# Side-chain swaps in a minibinder

The target is an endonuclease/exonuclease/phosphatase domain-containing protein from Actinomycetota.

Target sequence: MIGDLNAEIDEARIRTLTDAGFVDTHLAAGNPECPPEGGTNCTSGIGGDTDLDGLDIADQTLRSRIDFVLARPPDGCQLVVDVDDADGDGTHTGLWANEPLPEPIGGLYWPSDHAGIQADVGVDCG

Starting minibinder: GRRRRRDDEDYYRILAFKFKDPDDDEDVVFATFRRRRGGKYHDYYVFSFSSSSSPSFVFLRAPDLSFAVLFQ

The predicted pose of the binder on its target:
């Protein structure tokens, strides 16, 4: 089955980076993993066969986390993720555009078929 | 390690977003990088890449950090 090979290639790319010291910022910030039932901690899995690629269908749920911001600190330093409310704007490391708009804009409930990612990261070198 | 104070620490904010270019049926990855130092924003960077294959990948080396942004 060709689909299983694509999943293996994608996992190998992530593993290569994490083996090289890159950190998955979503998880390092304390966000939950995307669960099997999907939800707001997932990045992909919406769409449909409409003129707007299904982005006009509000009643959908993201179902997989396949998109990442990874970060690697210098040797001898630690990554600091979840610099809580670093800008004072009430946001922190996590996903955005991960829910349908309450009202559509131009017929769209979803700005994209993938959620956006915010990562707030710093470095602690001792 | 010692926890750093939020208001006076250096850090980076990455915002990453993927969408499909309606003209080319290709994915576009839009990423912004912003460094905050001493409570003020400095060194603002914006990157946009078009990819005909998945995953889309953006690599950035900042003075203190390396980043990889992947959209699959």
């Amino acid at each position: 089955m060709i689909g299983d090979l694509n999943a293996e290639i994608d996992e190998a790319r992530i593993r290569t980076l994490t083996d090289a010291g890159f950190v998955d910022t979503h998880l390092a910030a304390g966000n939950p993993e995307c669960p099997p039932e999907g939800g707001t901690n997932c990045t992909s899995g919406i769409g449909g066969d409409t003129d707007l690629d299904g982005l006009d269908i509000a009643d959908q749920t993201l179902r997989s986390r396949i998109d990442f911001v990874l970060a690697r600190p210098p040797d001898g330093c630690q990554l600091v993720v979840d610099v809580d409310d670093a800008d004072g704007d009430g946001t922190h490391t996590g996903l955005w555009a991960n829910e349908p708009l309450p009202e559509p804009i131009g017929g769209l409930y979803w700005p994209s078929d993938h959620a956006g990612i915010q990562a707030d990261v710093g470095v602690d070198c001792g | 390690g010692r926890r750093r104070r939020r208001d006076d620490e250096d850090y980076y904010r990455i915002l990453a977003f993927k969408f499909k270019d309606p003209d080319d049926d290709e994915d576009v990855v839009f990423a912004t990088f912003r460094r905050r130092r001493g409570g003020k924003y400095h060194d603002y960077y914006v990157f946009s890449f078009s990819s005909s294959s998945s995953p889309s990948f953006v690599f950035l080396r900042a003075p203190d950090l390396s980043f990889a942004v992947l959209f699959q």

All structures and outcomes here come from a model's predictions, and none has been measured in an experiment.

## 1. Arg5Leu, Asp10Pro, Leu15Asp

Swapping Arg5Leu, Asp10Pro and Leu15Asp into the starting design gives a predicted gain. In the binder's N-terminal loop, Arg5 has no lasting partner, whereas leucine lies against target Val80 and Gly122. Pro10 meets target Val123 and forms a backbone hydrogen bond with it. On the binder's first strand, Asp15 gives up leucine's packing against target Gln118. New nonpolar contact plausibly explains the gain, though no swap is isolated. This mutant becomes the parent, the design on which further swaps are made.

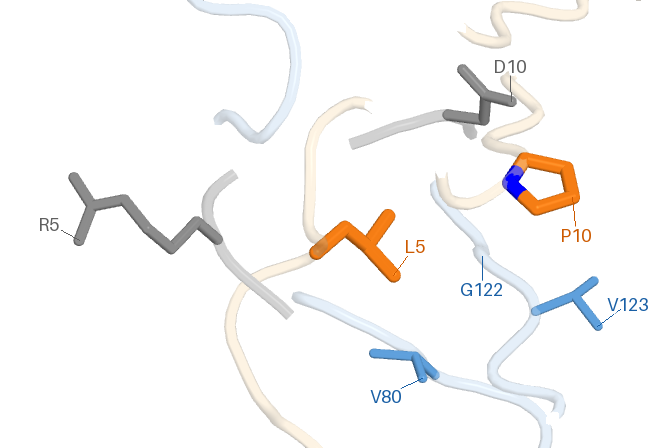
Arg5Leu and Asp10Pro beside target Val80, Gly122 and Val123, with old side chains gray, new ones orange and target residues blue. Only one of the repeated predictions is pictured each time, with dashes for its possible hydrogen bonds; some don't hold up in repeat predictions, and the text doesn't count them.

## 2. Phe17Leu, Pro55Ser, Phe59His

With Phe17Leu, Pro55Ser and Phe59His, predicted affinity is essentially unchanged. On the first strand, the smaller Leu17 keeps target Trp96 and Ser112 but loses Pro111. Loop residue 55 trades packing against target Asp10 for a hydrogen bond to target Arg13, and His59, on the fourth strand, only grazes target Phe22. The polar contact may offset the lost packing. The parent is kept.

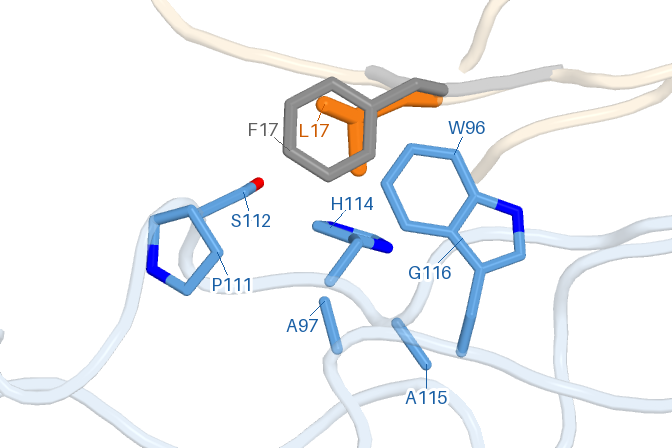
Phe17Leu among target Trp96, Pro111 and Ser112.

## 3. Arg4Leu, Ser66Thr

The calculation favors Arg4Leu with Ser66Thr. Unlike the unengaged arginine, Leu4 rests against target Asp82 and Asp84, and neighboring Leu5 now makes backbone hydrogen bonds with both, while Pro10 releases target Val123. On the fifth strand, Thr66 repeats serine's contacts with target Phe22 and the Arg72 backbone. Better seating of the loop is a reasonable explanation, but threonine's preference for strands could also help. Both swaps pass into the new parent.

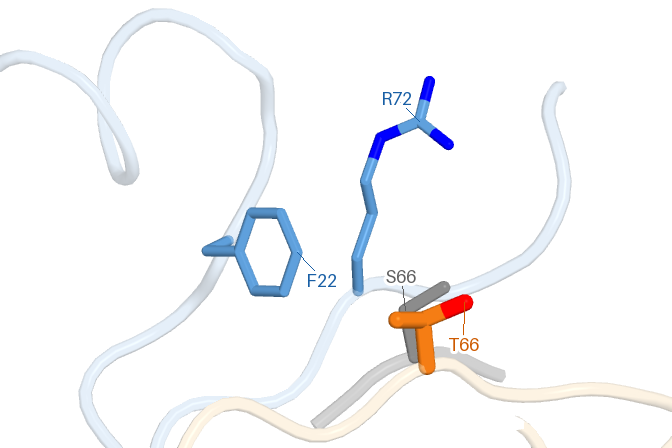
Ser66Thr next to target Phe22 and Arg72.

## 4. Phe59His, Asp64Glu, Leu65Val

The mutant carrying Phe59His, Asp64Glu and Leu65Val is more likely to bind, by the model. The longer Glu64 side chain reaches from its loop to target Pro74. However, His59 loses target Leu17 and Phe22, and Val65 only skims target Val121 and Val123, where leucine sat firmly.

Elsewhere, binder Phe57 picks up target Phe22, binder Ile14 meets target Val121, and binder Asp15 hydrogen bonds to target Gln118. Smaller side chains may let the surrounding strands settle, although the credit cannot be divided. This mutant becomes the parent.

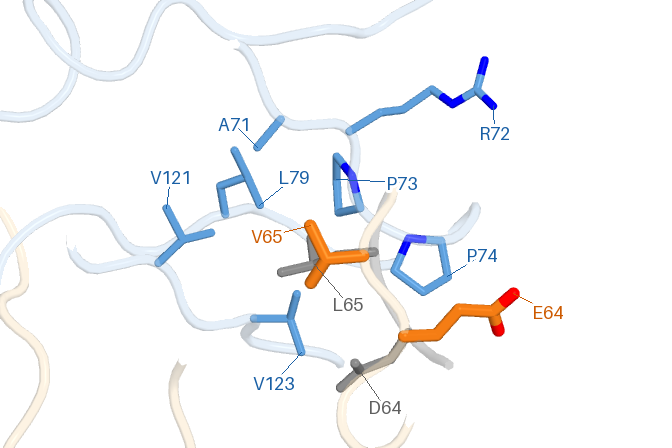
Leu65Val and Asp64Glu near target Pro73, Pro74, Val121 and Val123.

## 5. Glu9Arg, Phe17Trp, Leu70Phe

Combining Glu9Arg, Phe17Trp and Leu70Phe brings a large predicted loss. Loop residue 9, previously free, brushes target Val80 and Val123. Trp17 retains phenylalanine's partners, adding target Gly116 and a hydrogen bond to the target His114 backbone. On the fifth strand, Phe70 keeps target Phe68 and reaches the target helix at Asp10, Arg13 and Ile14.

Meanwhile, binder Arg2 leaves target Ala29, and binder Arg3 loses its salt bridge to target Asp124. Accommodating larger rings may cost contacts elsewhere. The parent stays.

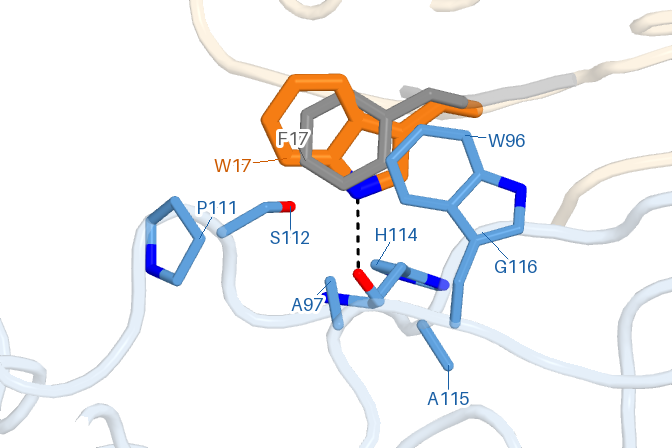
Phe17Trp with target Trp96, Pro111, Ser112, His114 and Gly116.

## 6. Tyr11Thr, Phe17Trp, Leu70Phe

Predicted affinity is far lower with Tyr11Thr, Phe17Trp and Leu70Phe. On the first strand, the short Thr11 holds target Val83 but no longer reaches Asp120. Both enlarged side chains make the same additions as in mutant 5, and binder Arg2 again leaves target Ala29. A large loss can therefore occur without Glu9Arg. None of these swaps is kept.

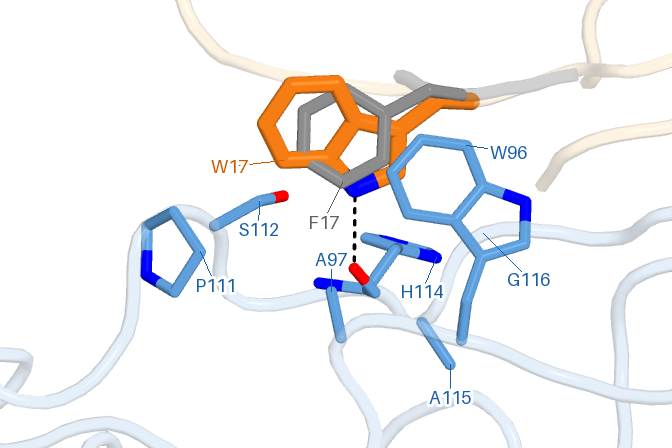
Phe17Trp beside target Trp96, Pro111 and His114.

## 7. Glu9Arg, Phe17Trp

The pair Glu9Arg and Phe17Trp is strongly disfavored by the calculation. Arg9 now lies against target Val123, and Trp17 again bonds to the target His114 backbone, which phenylalanine's ring cannot do. Yet the binder's N-terminus loses target Ala29 and the Asp124 salt bridge, even with leucine retained at binder position 70. An extra hydrogen bond does not guarantee a better interface, and the parent stands.

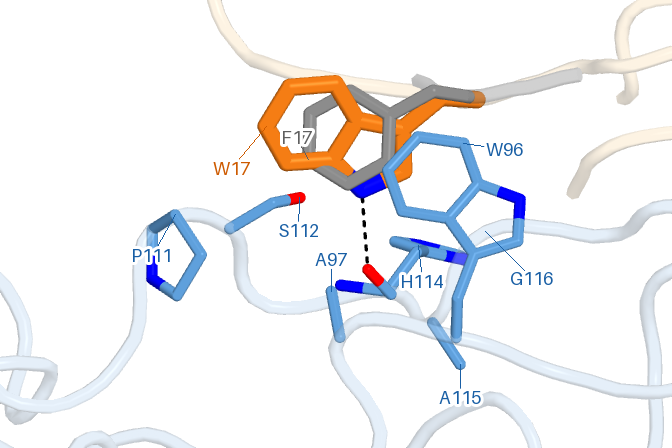
Phe17Trp near target Trp96, Ser112 and His114.

## 8. Glu9Arg, Arg37Phe, Leu70Phe

By the model, Glu9Arg, Arg37Phe and Leu70Phe make the design much less likely to bind. Position 37, on the second strand, has no stable target partner in either form, and Arg9 makes only glancing contact. Phe70 again extends to the target helix, while binder Arg2 loses target Ala29 and binder Leu4 loses target Asp82. The N-terminal loop thus loosens without Phe17Trp too. The swaps are dropped.

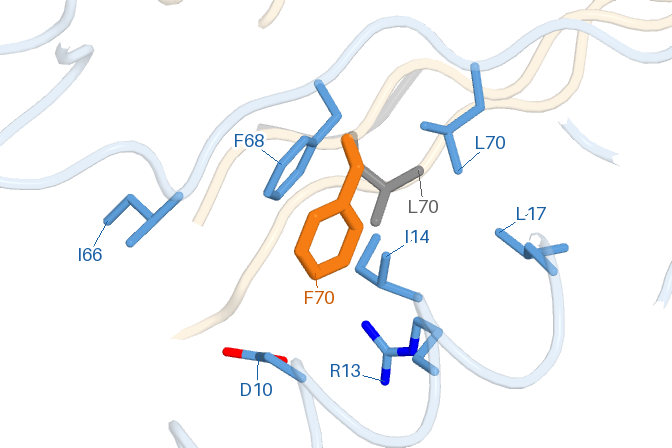
Leu70Phe among target Asp10, Arg13, Ile14 and Phe68.

## 9. Phe17Trp, Phe57Leu, Leu70Phe

A large predicted loss follows Phe17Trp, Phe57Leu and Leu70Phe. The parent's Phe57, on the fourth strand, covers target Leu17 and Phe22, whereas leucine scarcely reaches the former. Trp17 and Phe70 add their usual contacts, but the first strand suffers: Ile14 loses target Val121, and Asp15 and Lys18 lose hydrogen bonds to target Gln118 and His114. Reduced nonpolar cover and a disturbed strand may both contribute. The parent is retained.

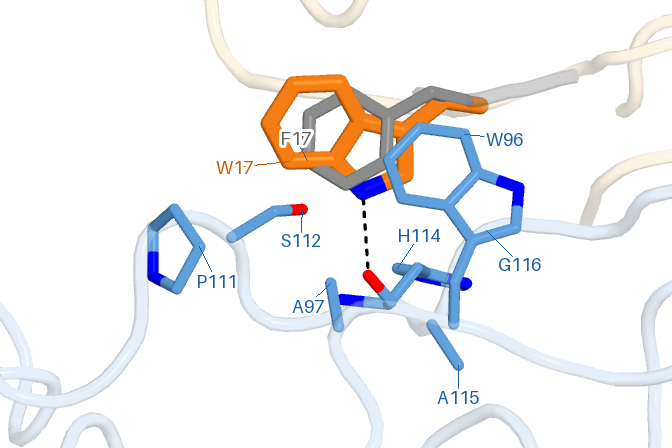
Phe17Trp alongside target Trp96, His114 and Gly116.

## 10. Glu9Arg, Asp43Pro, Leu70Phe

The calculation heavily disfavors Glu9Arg, Asp43Pro and Leu70Phe together. Arg9 gains target Val123, and Phe70 gains target Asp10 and Ile14, but binder Arg2 and Arg3 withdraw from target Ala29 and Val80. Position 43 has no persistent target contact before or after. Proline lacks a backbone NH and could disturb the third strand there, although mutant 8 fares poorly without it. Nothing is carried forward.

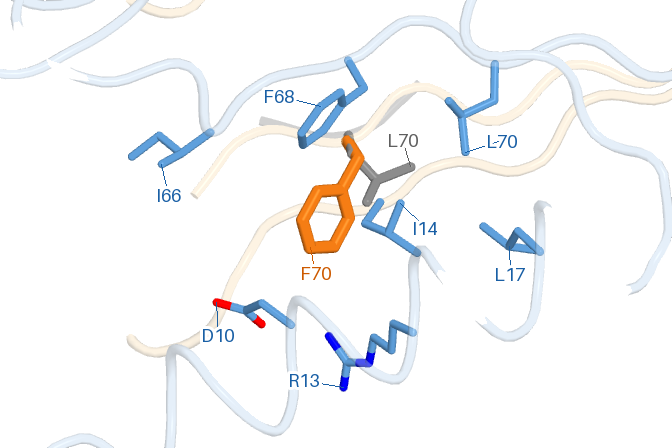
Leu70Phe facing target Asp10, Ile14 and Phe68.

## 11. Asp15Thr, Ser53Gly, Pro55Ser

Asp15Thr, Ser53Gly and Pro55Ser lower predicted affinity sharply. Thr15 preserves the hydrogen bond to target Gln118 and shifts its packing to Trp96. Ser55 bonds to target Arg13, and position 53 remains unengaged. These local contacts do not explain the loss.

Glycine and the removal of proline may make the loop too flexible, though Pro55Ser is tolerated in mutant 2. Binder Asp7 also approaches target Asp89, a possible repulsion. The parent is unchanged.

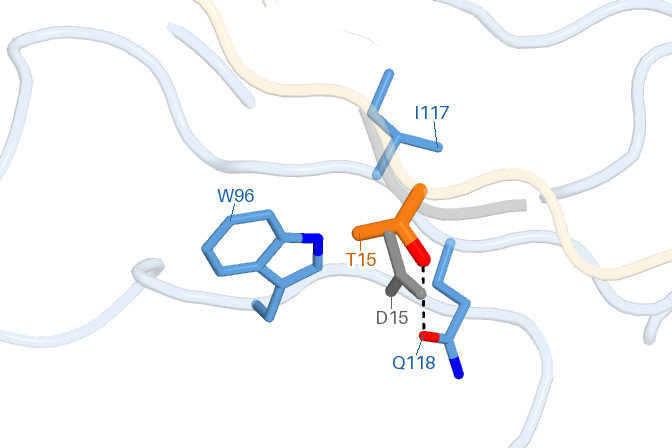
Asp15Thr with target Trp96, Ile117 and Gln118.

## 12. Leu5Phe, Pro10Lys, Phe19Leu

With Leu5Phe, Pro10Lys and Phe19Leu, the model finds binding far less likely. The parent's Leu5 nestles among target Val80, Val83 and Asp120 through Gly122, with backbone hydrogen bonds to Asp82 and Asp84. Phenylalanine keeps only target Val121 and Gly122 and loses those bonds. Lys10 in the loop and Leu19 on the first strand make only faint contact. A ring that fits leucine's site poorly is a plausible cause, though it is not tested alone. The parent stays.

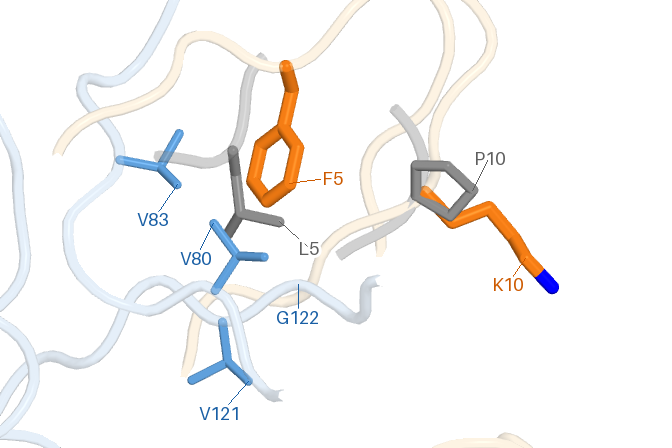
Leu5Phe and Pro10Lys near target Val80, Val83, Val121 and Gly122, with the parent overlaid on the new pose.

## 13. Leu4Val, Leu5Val, Asp-to-Glu site Glu64Met

The swaps Leu4Val, Leu5Val and Glu64Met yield a predicted loss, milder than that of mutant 12. Val4 holds target Asp84 but releases Asp82. Val5 retains just target Val83 and the backbone bond to Asp84. Met64 keeps target Pro74 and adds Val123, while binder Arg2 moves from target Ala29 into a salt bridge with Asp82. Valine seems too short to anchor the loop as leucine does, and the mutant is set aside.

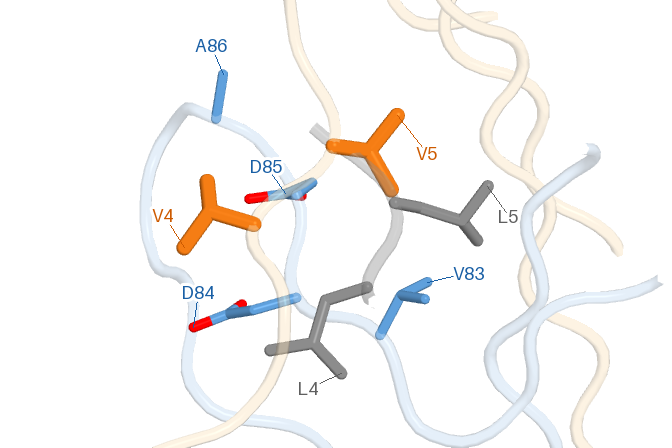
Leu5Val and Leu4Val by target Val83, Asp84, Asp85 and Ala86, with the parent overlaid on the new pose.

## 14. Phe17Trp, Leu70Phe

Phe17Trp and Leu70Phe, with no third swap, give much lower predicted affinity. Trp17 adds target Gly116 and the His114 backbone bond. Phe70 reaches target Asp10 and Ile14, keeping its backbone bond to Phe68 but losing the packing there. Binder Arg2 and Leu5 lose target Ala29 and Asp120, respectively. This pair could account for the losses in mutants 5, 6 and 9, and it is not adopted.

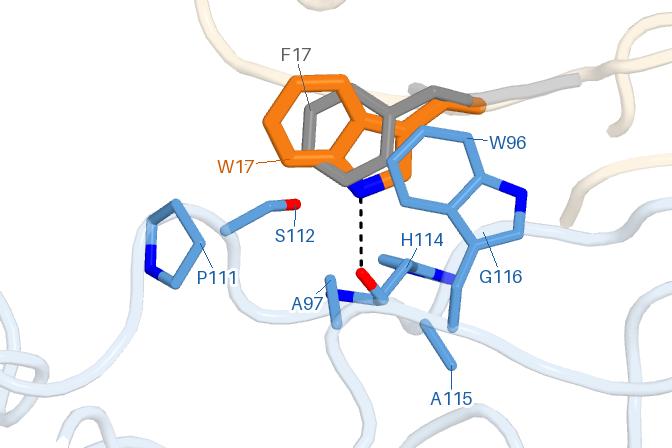
Phe17Trp amid target Trp96, Pro111, His114 and Gly116.

## 15. Leu4Ser, Tyr11Leu, Arg13Lys

Together, Leu4Ser, Tyr11Leu and Arg13Lys are strongly disfavored by the calculation. Ser4 loses target Asp82 and Asp84, and binder Leu5 loses its backbone bond to Asp82. Leu11 leaves target Val83 for Ala86, Asp87 and Val121. On the same strand, Lys13 preserves arginine's bonds to target Thr91 and Asp120 and adds salt bridges to Asp87 and Asp89. The added charge pairing apparently cannot make up for the loosened loop and altered packing. The parent is kept.

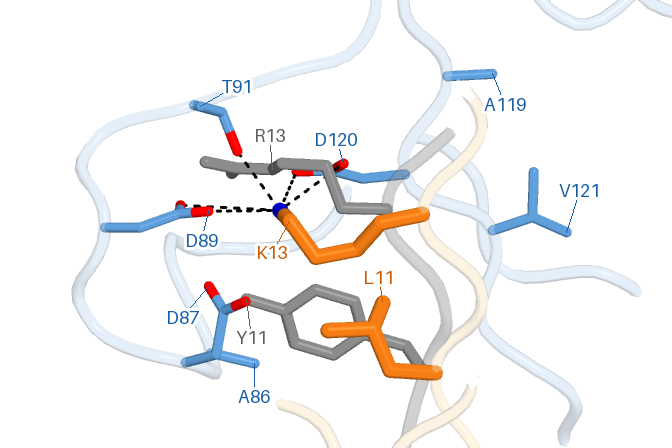
Arg13Lys and Tyr11Leu with target Ala86, Asp87, Asp89, Thr91 and Asp120.

## 16. Glu9Arg, Leu70Phe

Pairing Glu9Arg with Leu70Phe produces a large predicted loss. Arg9, like glutamate, finds no stable partner. Phe70 adds target Ile14, Leu17 and Leu70, but the binder's N-terminus again loses target Ala29 and the Asp124 salt bridge. Every pairing of Glu9Arg, Phe17Trp and Leu70Phe is thus disfavored, so no single one explains all these losses. The parent stands.

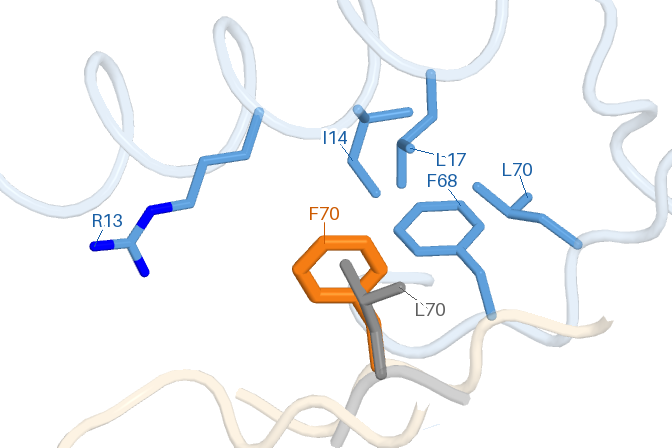
Leu70Phe beside target Ile14, Leu17, Phe68 and Leu70.

## What this target wants from a binder

The best design is mutant 4, with a confidently modelled interface and far higher predicted affinity than the start. It carries Arg4Leu, Arg5Leu, Asp10Pro, Leu15Asp, Phe59His, Asp64Glu, Leu65Val and Ser66Thr.

Final sequence: GRRLLRDDEPYYRIDAFKFKDPDDDEDVVFATFRRRRGGKYHDYYVFSFSSSSSPSFVHLRAPEVTFAVLFQ

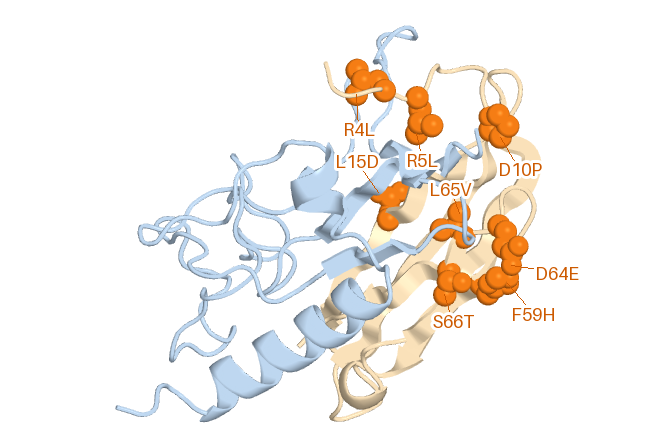
The final complex, with the target pale blue, the binder pale orange and side chains that differ from the start as orange spheres.

The predictions favor a binder that pairs its strands with the target's. Binder Tyr12, Ile14 and Ala16 bond to the backbone of target Val121, Ala119 and Ile117, while binder Thr66, Ala68 and Leu70 do likewise with target Arg72, Leu70 and Phe68.

They also favor an anchored N-terminal loop. Leucines at binder positions 4 and 5 lie along target Val80 through Asp84, with Arg2 reaching target Ala29 and Arg3 pairing with target Asp124. Further on, the favored design uses a positive charge at 13 against target Asp120, a moderately sized nonpolar side chain at 17 against target Trp96, and an aromatic ring at 57 over target Leu17 and Phe22. Binder positions 59 and 65 tolerate smaller residues.

The calculations argue against combining any two of Glu9Arg, Phe17Trp and Leu70Phe. Mutants that replace binder Leu4, Leu5 or Tyr11 are also disfavored, though always alongside other swaps. Above all, the predictions favor keeping the N-terminal loop seated over adding local contacts at its expense.